The starting design is a 125-residue nanobody set against the quinol monooxygenase YgiN from Thermoactinomycetaceae. Its CDR1 and CDR3 loops lie along the target's strands, while CDR2 and some framework residues reach neighbouring helices. All structures and changes in binding here are computed, and none has been checked by measurement.

Target: MNTHFGMYVKFTSHKGKRDLLVKELLTAAKNLQSIEGCLLYIINSSSSDENTVWVTEVWESPEAHKASLLLEESKAAIERAKNLIISVESIELSTIGGKGL

Starting binder: QVQLVESGGGLVQAGGSLRLSCAASGRISISWLMGWFRQAPGKEREFVAAIEWLLGVTYYADSVKGRFTISRDNAKNTVYLQMNSLKPEDTAVYYCAAAKNWREGDLPESRYDYWGQGTQVTVSS

The predicted pose of the binder on its target:
């Protein structure tokens, strides 16, 4: 049974900066359409905390995820976003399967 | 579990430079903060510098600002500390450390979950 590399990533933005962070993350998601190793990349605004964005990610492997971060477009997106973000937390998962995959 | 291994320590004359490396064995999460602490004989261990793994934002103790530069190489799972304009007061054992999740603000020693064995830096006058 093949498993994949999953993550829940929590970004906390500076006050008033969540919409800008969402815009940057949506641009990142669009760029990932051409990346074979990315299986899912969903941006979610928290319904209860106006400064929180959750990203649901599934990758073929931890190596595929790491490789995506080394792309020049990824590095540029990180540079644009880093002044919007006050914390990053993550939960790493073995993705077993389900609808959408 | 992650193991941190420091290298690059040694003896150098005042005004000189050294570059410390900290290689992590195992996988580093994007939410990690990695950094350096140092302990001189008879003193408490003190913060030197840290870097957020994903975003690359850096933090420095006032005593090293302008002289030390922290950087990381994501591909190699390695953090570097470039130490320039070294002073005898920089003599200490330097420890690499990692914290699993980061937030802006204080970076107290108690928040770091993994520690290296330390590497000696000696600056002679």
């Amino acid at each position: 049974m093949n498993t994949h590399f999953g993550m829940y990533v929590k970004f906390t933005s500076h006050k008033g900066k969540r919409d800008l962070l969402v815009k940057e993350l949506l641009t990142a998601a669009k760029n990932l359409q051409s990346i074979e190793g990315c299986l899912l990349y969903i941006i979610n605004s928290s319904s209860s905390d106006e400064n929180t964005v959750w990203v649901t990610e599934v990758w073929e492997s931890p190596e595929a995820h790491k490789a995506s971060l080394l792309l020049e477009e990824s590095k540029a997106a990180i540079e644009r976003a880093k002044n919007l973000i006050i914390s990053v937390e993550s939960i790493e998962l073995s993705t077993i399967g389900g609808k959408g995959l | 579990q992650v193991q941190l291994v420091e290298s690059g320590g040694g003896l150098v004359q005042a005004g000189g430079s050294l570059r410390l490396s900290c290689a992590a064995s195992g996988r580093i999460s994007i939410s990690w903060l990695m950094g350096w602490f140092r302990q001189a004989p008879g003193k408490e261990r003190e913060f030197v510098a840290a870097i957020e793994w994903l975003l690359g934002v850096t933090y420095y103790a006032d005593s090293v600002k302008g002289r030390f530069t922290i950087s990381r190489d994501n591909a190699k799972n390695t953090v570097y500390l470039q130490m320039n304009s070294l002073k005898p007061e920089d003599t200490a054992v330097y420890y690499c450390a990692a914290a699993k999740n980061w937030r802006e603000g204080d970076l107290p020693e108690s928040r770091y979950d993994y520690w290296g064995q330390g590497t000696q830096v000696t600056v002679s006058s």

Numbering is sequential along each chain. Every mutation is in the binder, and each variant is built on and compared with the incumbent, the best design so far.

What happens to affinity with threonine in place of Ser31, phenylalanine in place of Leu55, proline in place of Val57 and glutamine in place of Glu104?

Result: Predicted affinity falls sharply. The original residues meet the target's Lys82, Ile85, Ile86 and Val88 through Ser90. The variant cannot be placed reliably, so its contacts offer no explanation.

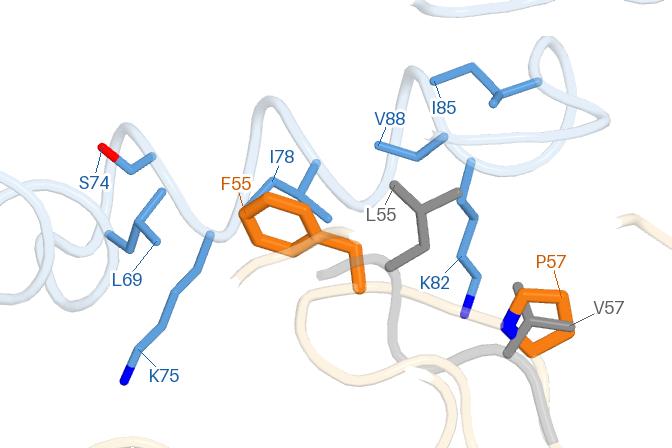
Phe55 and Pro57, laid onto the earlier pose near target Ile78, Lys82 and Ile85, with old side chains gray, new ones orange and target residues blue. Each close-up shows one of several predicted models, with close polar atoms joined by dashes; a bond that most other predictions lack is treated as absent in the text.

Does alanine in place of Ser29 improve binding?

Result: No, it is predicted to be roughly neutral. A hydrogen bond to target Ser90 goes, but binder Ser31 settles against that residue, perhaps compensating. Serine stays.

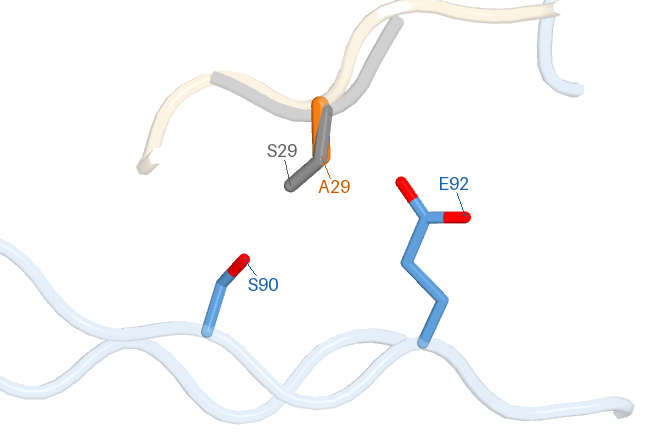
Alanine in place of Ser29, beside target Ser90 and Glu92.

Is leucine in place of Ile30, with serine in place of Trp102, worth having?

Result: Probably not; binding is predicted to fall. Leu30 reaches beyond target Val9 to Met7 and Ser90, but Ser102 abandons the tryptophan's hold on target Ile86, Ser87 and Val88. Losing that broad ring plausibly outweighs the added contact.

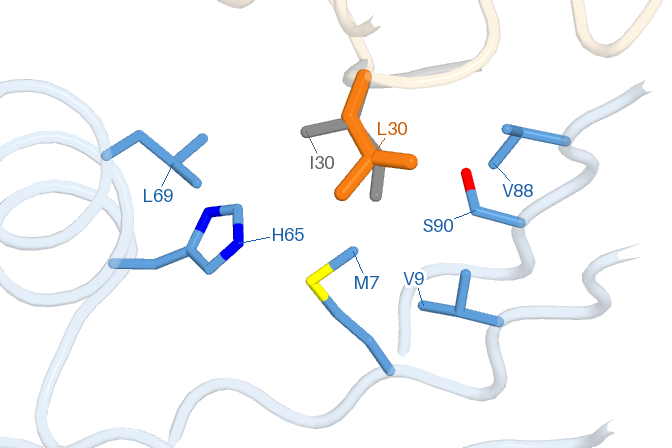
Leucine in place of Ile30, near target Met7, Val9 and Ser90.

Do we gain affinity from phenylalanine in place of both Ile30 and Leu54, lysine in place of Val57 and serine in place of Ala99?

Result: No, predicted affinity drops. Both rings touch more of the target, including Leu69 and Val88, and Lys57 hydrogen-bonds to target Ile85's backbone. Yet binder Trp102 loses its strand contacts, possibly displaced by the added bulk.

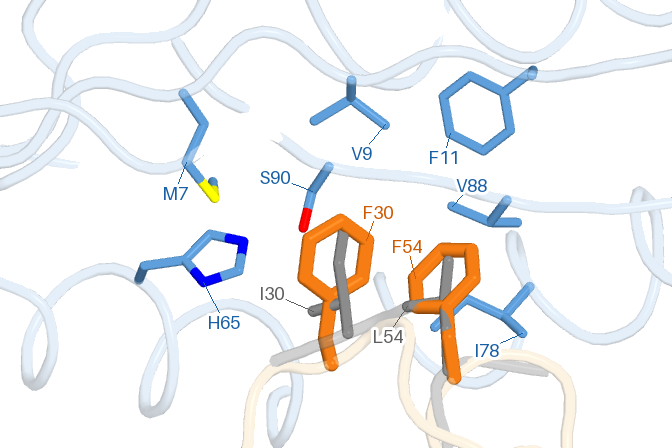
Phe30 and Phe54, near target Val9, Phe11, Ile78 and Val88.

What do alanine in place of Ser31, glutamine in place of Val57 and isoleucine in place of both Trp102 and Glu104 do to affinity?

Result: They are predicted to lower it. Alanine has no hydroxyl to bond with target Ser90, Ile102 only grazes target Val88, and positions 57 and 104 disengage. Any of these losses could contribute.

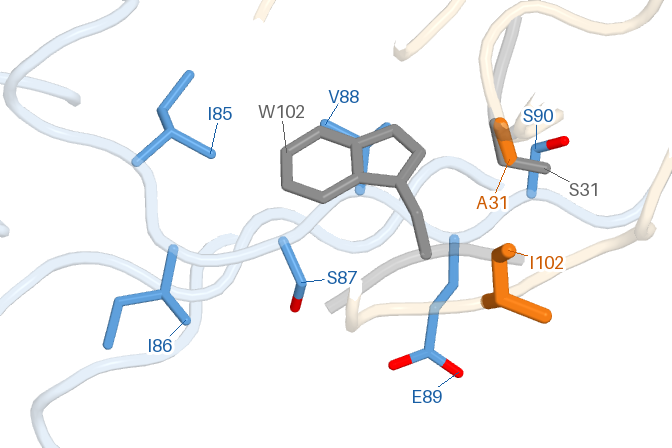
Ala31 and Ile102, along target Ile85 through Ser90.

Does binding improve with alanine in place of both Ser29 and Pro108, valine in place of Leu107 and glutamate in place of Ser110?

Result: Yes, in the prediction, and this variant becomes the incumbent. Binder Arg27 gains a hydrogen bond to target His65, and Ser31 again nestles against target Ser90. Ala29 alone is neutral, and the mutated CDR3 positions make no lasting target contact, so the benefit may be indirect, through loop shape.

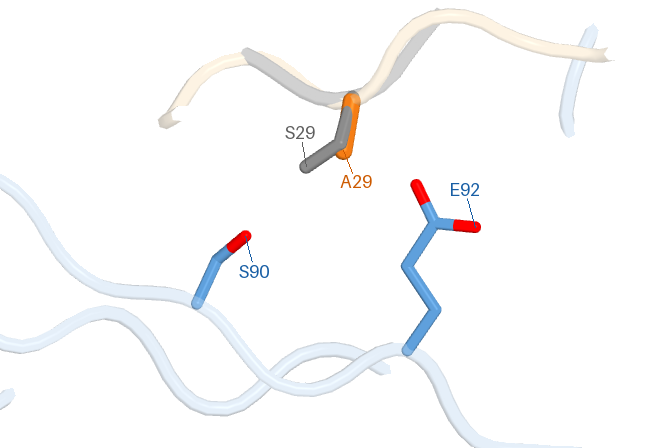
Alanine in place of Ser29, near target Ser90 and Glu92.

Are threonine in place of Arg27, isoleucine in place of Leu54, proline in place of Leu55 and serine in place of Arg103 worthwhile?

Result: Probably not; a large loss of binding is predicted. Short, uncharged Thr27 gives up the salt bridge to target Glu92, the bond to His65 and contact with Phe5 and Pro62. Ile54 trades target Phe11 for Ile78, Pro55 loses Ile85, and Ser103 merely brushes the strand, so blame cannot be assigned singly.

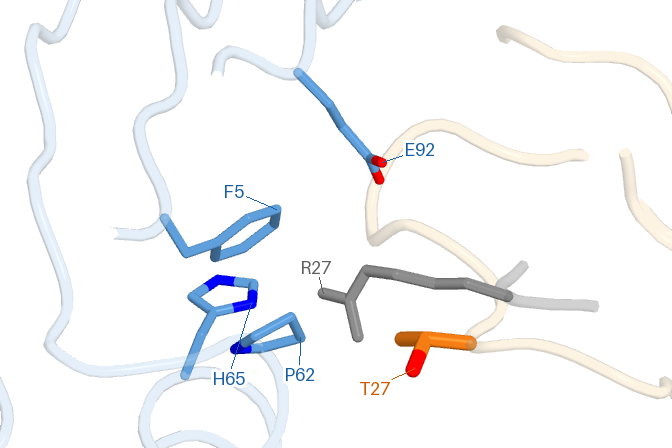
Threonine in place of Arg27, near target Phe5, His65 and Glu92.

Is leucine in place of Glu104 a gain-of-affinity substitution?

Result: No, computed affinity is about the same. Both residues rest against target Ile86 and hydrogen-bond to it backbone to backbone, which requires no side-chain charge. Glutamate stays.

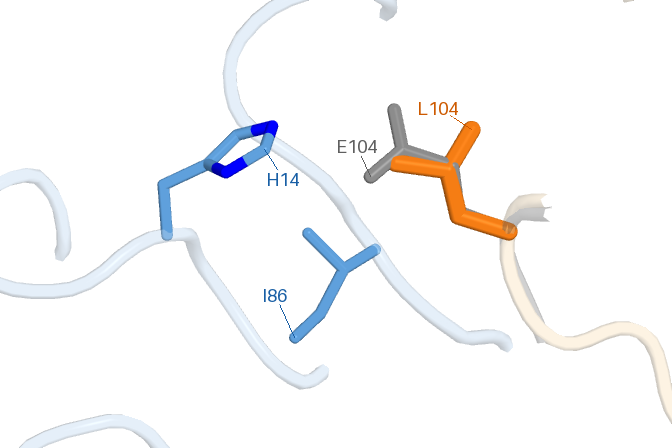
Leucine in place of Glu104, near target His14 and Ile86.

What does aspartate in place of Asn101 do to affinity?

Result: It lowers predicted affinity. Asparagine lies against target Glu89, whereas aspartate pulls away, probably because like charges repel. Neighbouring binder Trp102 also loses contact with target Ile85, Ile86 and Ser87.

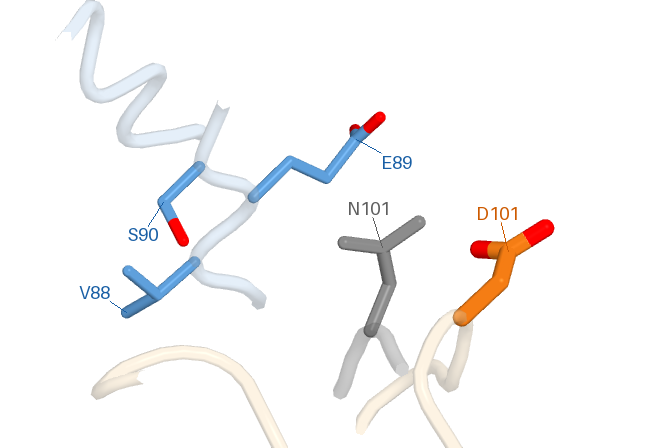
Aspartate in place of Asn101, near target Glu89.

Does threonine in place of Ser31, with valine in place of Arg103, improve binding?

Result: No, predicted binding is much worse. Thr31 keeps a hydrogen bond to target Ser90 but loses the one to its backbone, while Val103 still touches target Ser87. The binder's Arg27 also lets go of target His65, and its Ile30 of Val9. Threonine's extra methyl may unsettle CDR1, though removing arginine's charge near target Glu89 could matter too.

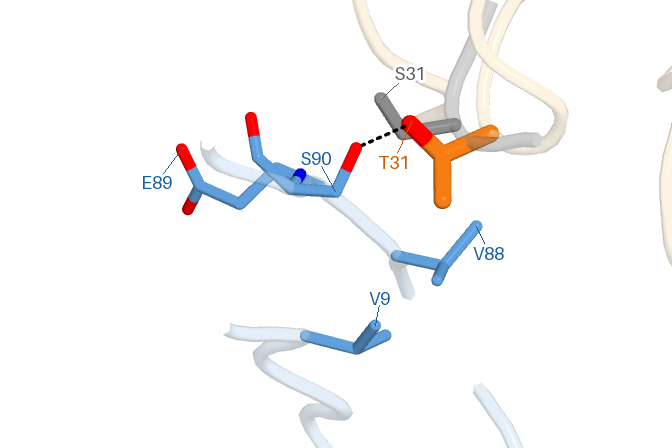
Threonine in place of Ser31, beside target Val88, Glu89 and Ser90.

Is it worth putting tyrosine in place of both Arg27 and Leu54, glycine in place of Ser31 and tryptophan in place of Leu55?

Result: Probably not; binding is expected to fall steeply. Trp55 spreads across the target's Ile78, Glu79 and Lys82, and Tyr54 shifts from Phe11 to Leu69 and Ile78. But Tyr27 forfeits the salt bridge to target Glu92, Gly31 drops the bonds to Ser90, and binder Trp102 loses part of its grip. Aromatic bulk seems a poor exchange for these interactions.

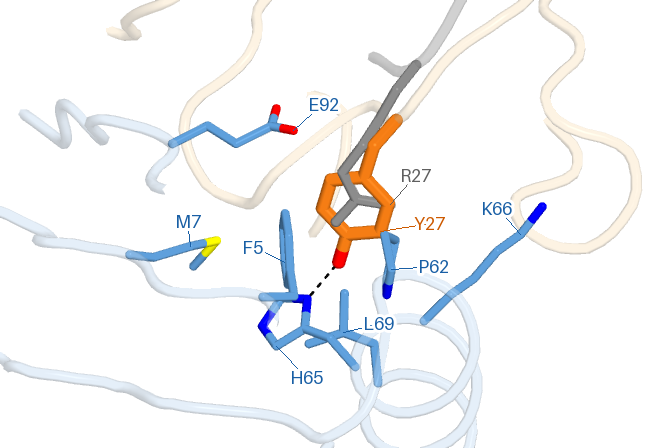
Tyrosine in place of Arg27, near target Phe5, His65 and Glu92.

Is there an affinity gain from valine in place of Ile30, with glutamate in place of Asp113?

Result: Yes, predicted affinity improves, and both mutations enter the incumbent. The smaller valine keeps the contact with target Val9, while position 113 stays off the interface. The contacts do not reveal which helps, or why.

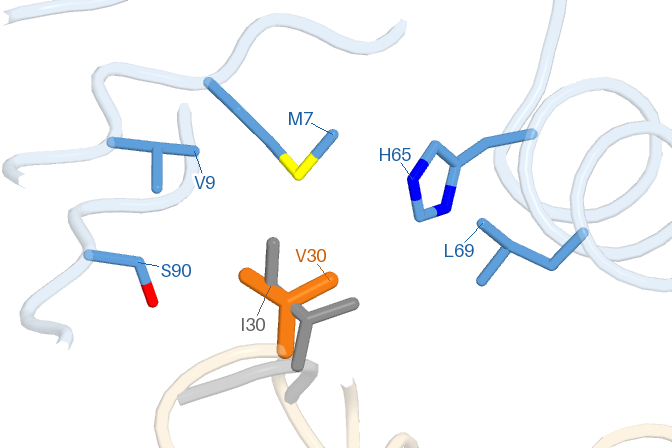
Valine in place of Ile30, near target Met7 and Val9.

What does restoring serine in place of Glu110 do to affinity?

Result: It leaves predicted affinity essentially unchanged. Neither residue engages the target, and the reversal suggests that Glu110 contributes little to the earlier gain. The incumbent keeps glutamate.

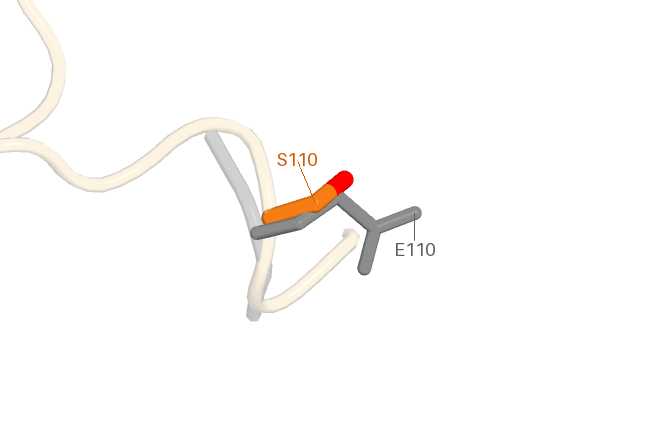
Serine in place of Glu110, with no target residue close enough to draw.

Does glutamine in place of Glu52 improve binding?

Result: Yes, stronger binding is predicted, and Gln52 is carried forward. Both side chains only skim target Val88, so the contacts leave the gain unexplained. A neutral amide may be cheaper than a charge to shield from water beside that hydrophobic residue.

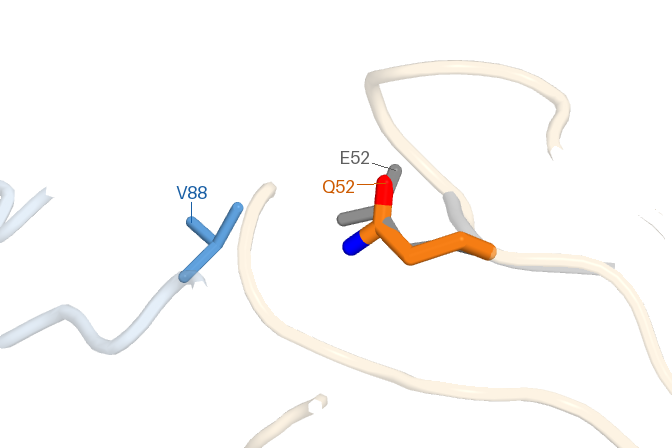
Glutamine in place of Glu52, beside target Val88.

Is arginine in place of Trp102, with tryptophan in place of Glu104, worth trying?

Result: Probably not; predicted binding drops sharply. Trp102 covers target Ile85 through Val88 and hydrogen-bonds through its backbone, whereas Arg102 holds none of this largely hydrophobic stretch. Trp104 touches target Ile86 but lacks the backbone bond, so a ring there apparently cannot stand in.

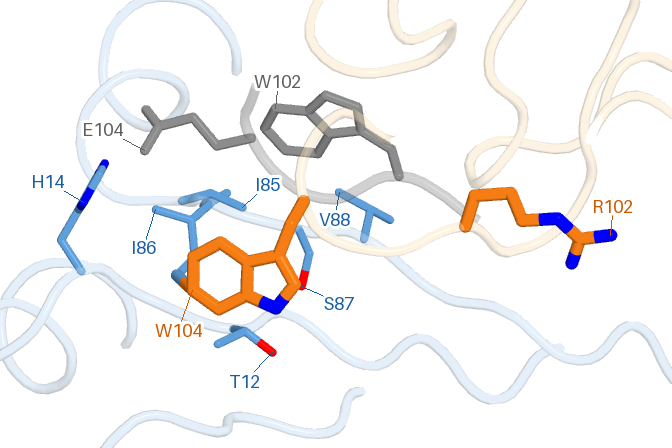
Arg102 and Trp104, along target Ile85 through Val88.

Do glutamine in place of Arg27 and alanine in place of Leu54 bring a gain in affinity?

Result: No, they reduce modelled affinity. Gln27 loses the salt bridge to target Glu92 and the contacts with His65 and Phe5, while Ala54 no longer reaches target Phe11 or Leu69. Either loss could be responsible.

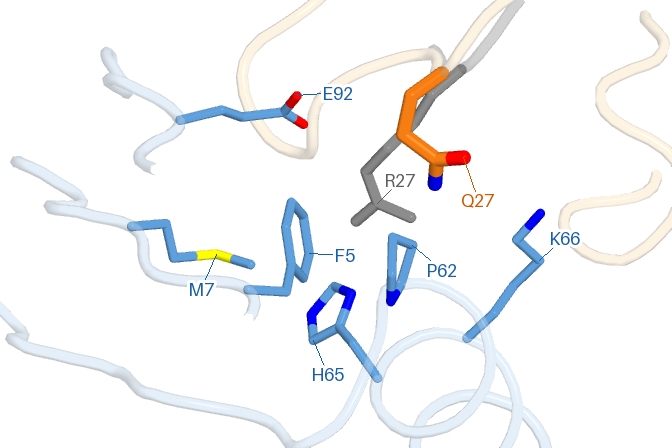
Glutamine in place of Arg27, near target Phe5, His65 and Glu92.

The best design overall is the incumbent carrying Ala29, Val30, Gln52, Val107, Ala108, Glu110 and Glu113. It is predicted to bind far better than the start, with a confidently modelled interface.

Final binder: QVQLVESGGGLVQAGGSLRLSCAASGRIAVSWLMGWFRQAPGKEREFVAAIQWLLGVTYYADSVKGRFTISRDNAKNTVYLQMNSLKPEDTAVYYCAAAKNWREGDVAEERYEYWGQGTQVTVSS

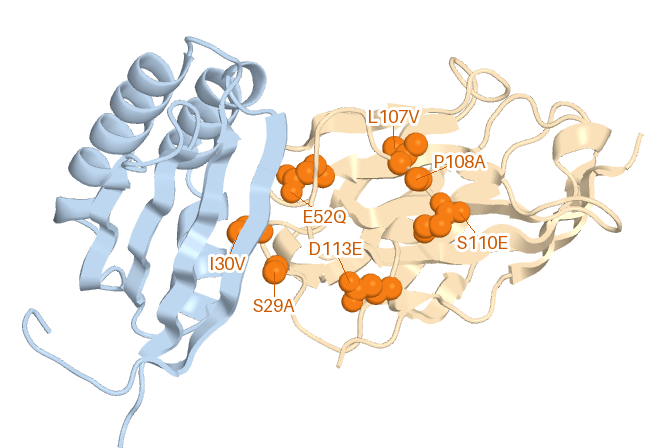
The final complex, with the target pale blue, the binder pale orange and side chains that differ from the start as orange spheres.

What does this target want from a binder? Along its strand from Ile85 to Ser90, the predictions favor the binder's broad Trp102 ring, small hydrogen-bonding Ser31, uncharged Asn101 and a backbone bond from position 104, which glutamate or leucine can supply. They favor long, positive Arg27 for target Glu92 and His65. Modest aliphatic side chains suit the hydrophobic patches: binder Val30 at target Val9, Leu54 at Phe11 and Leu69, and Leu55 at Ile85. Framework Asn77 adds a hydrogen bond to target Lys66.

The predictions disfavor negative charge at binder positions 52 and 101. Variants replacing Arg27, Ser31 or Trp102, or putting aromatic rings at 30, 54 or 55, all fare worse, although each carries several mutations. What the predictions favor is keeping the central contacts intact and making small adjustments around them.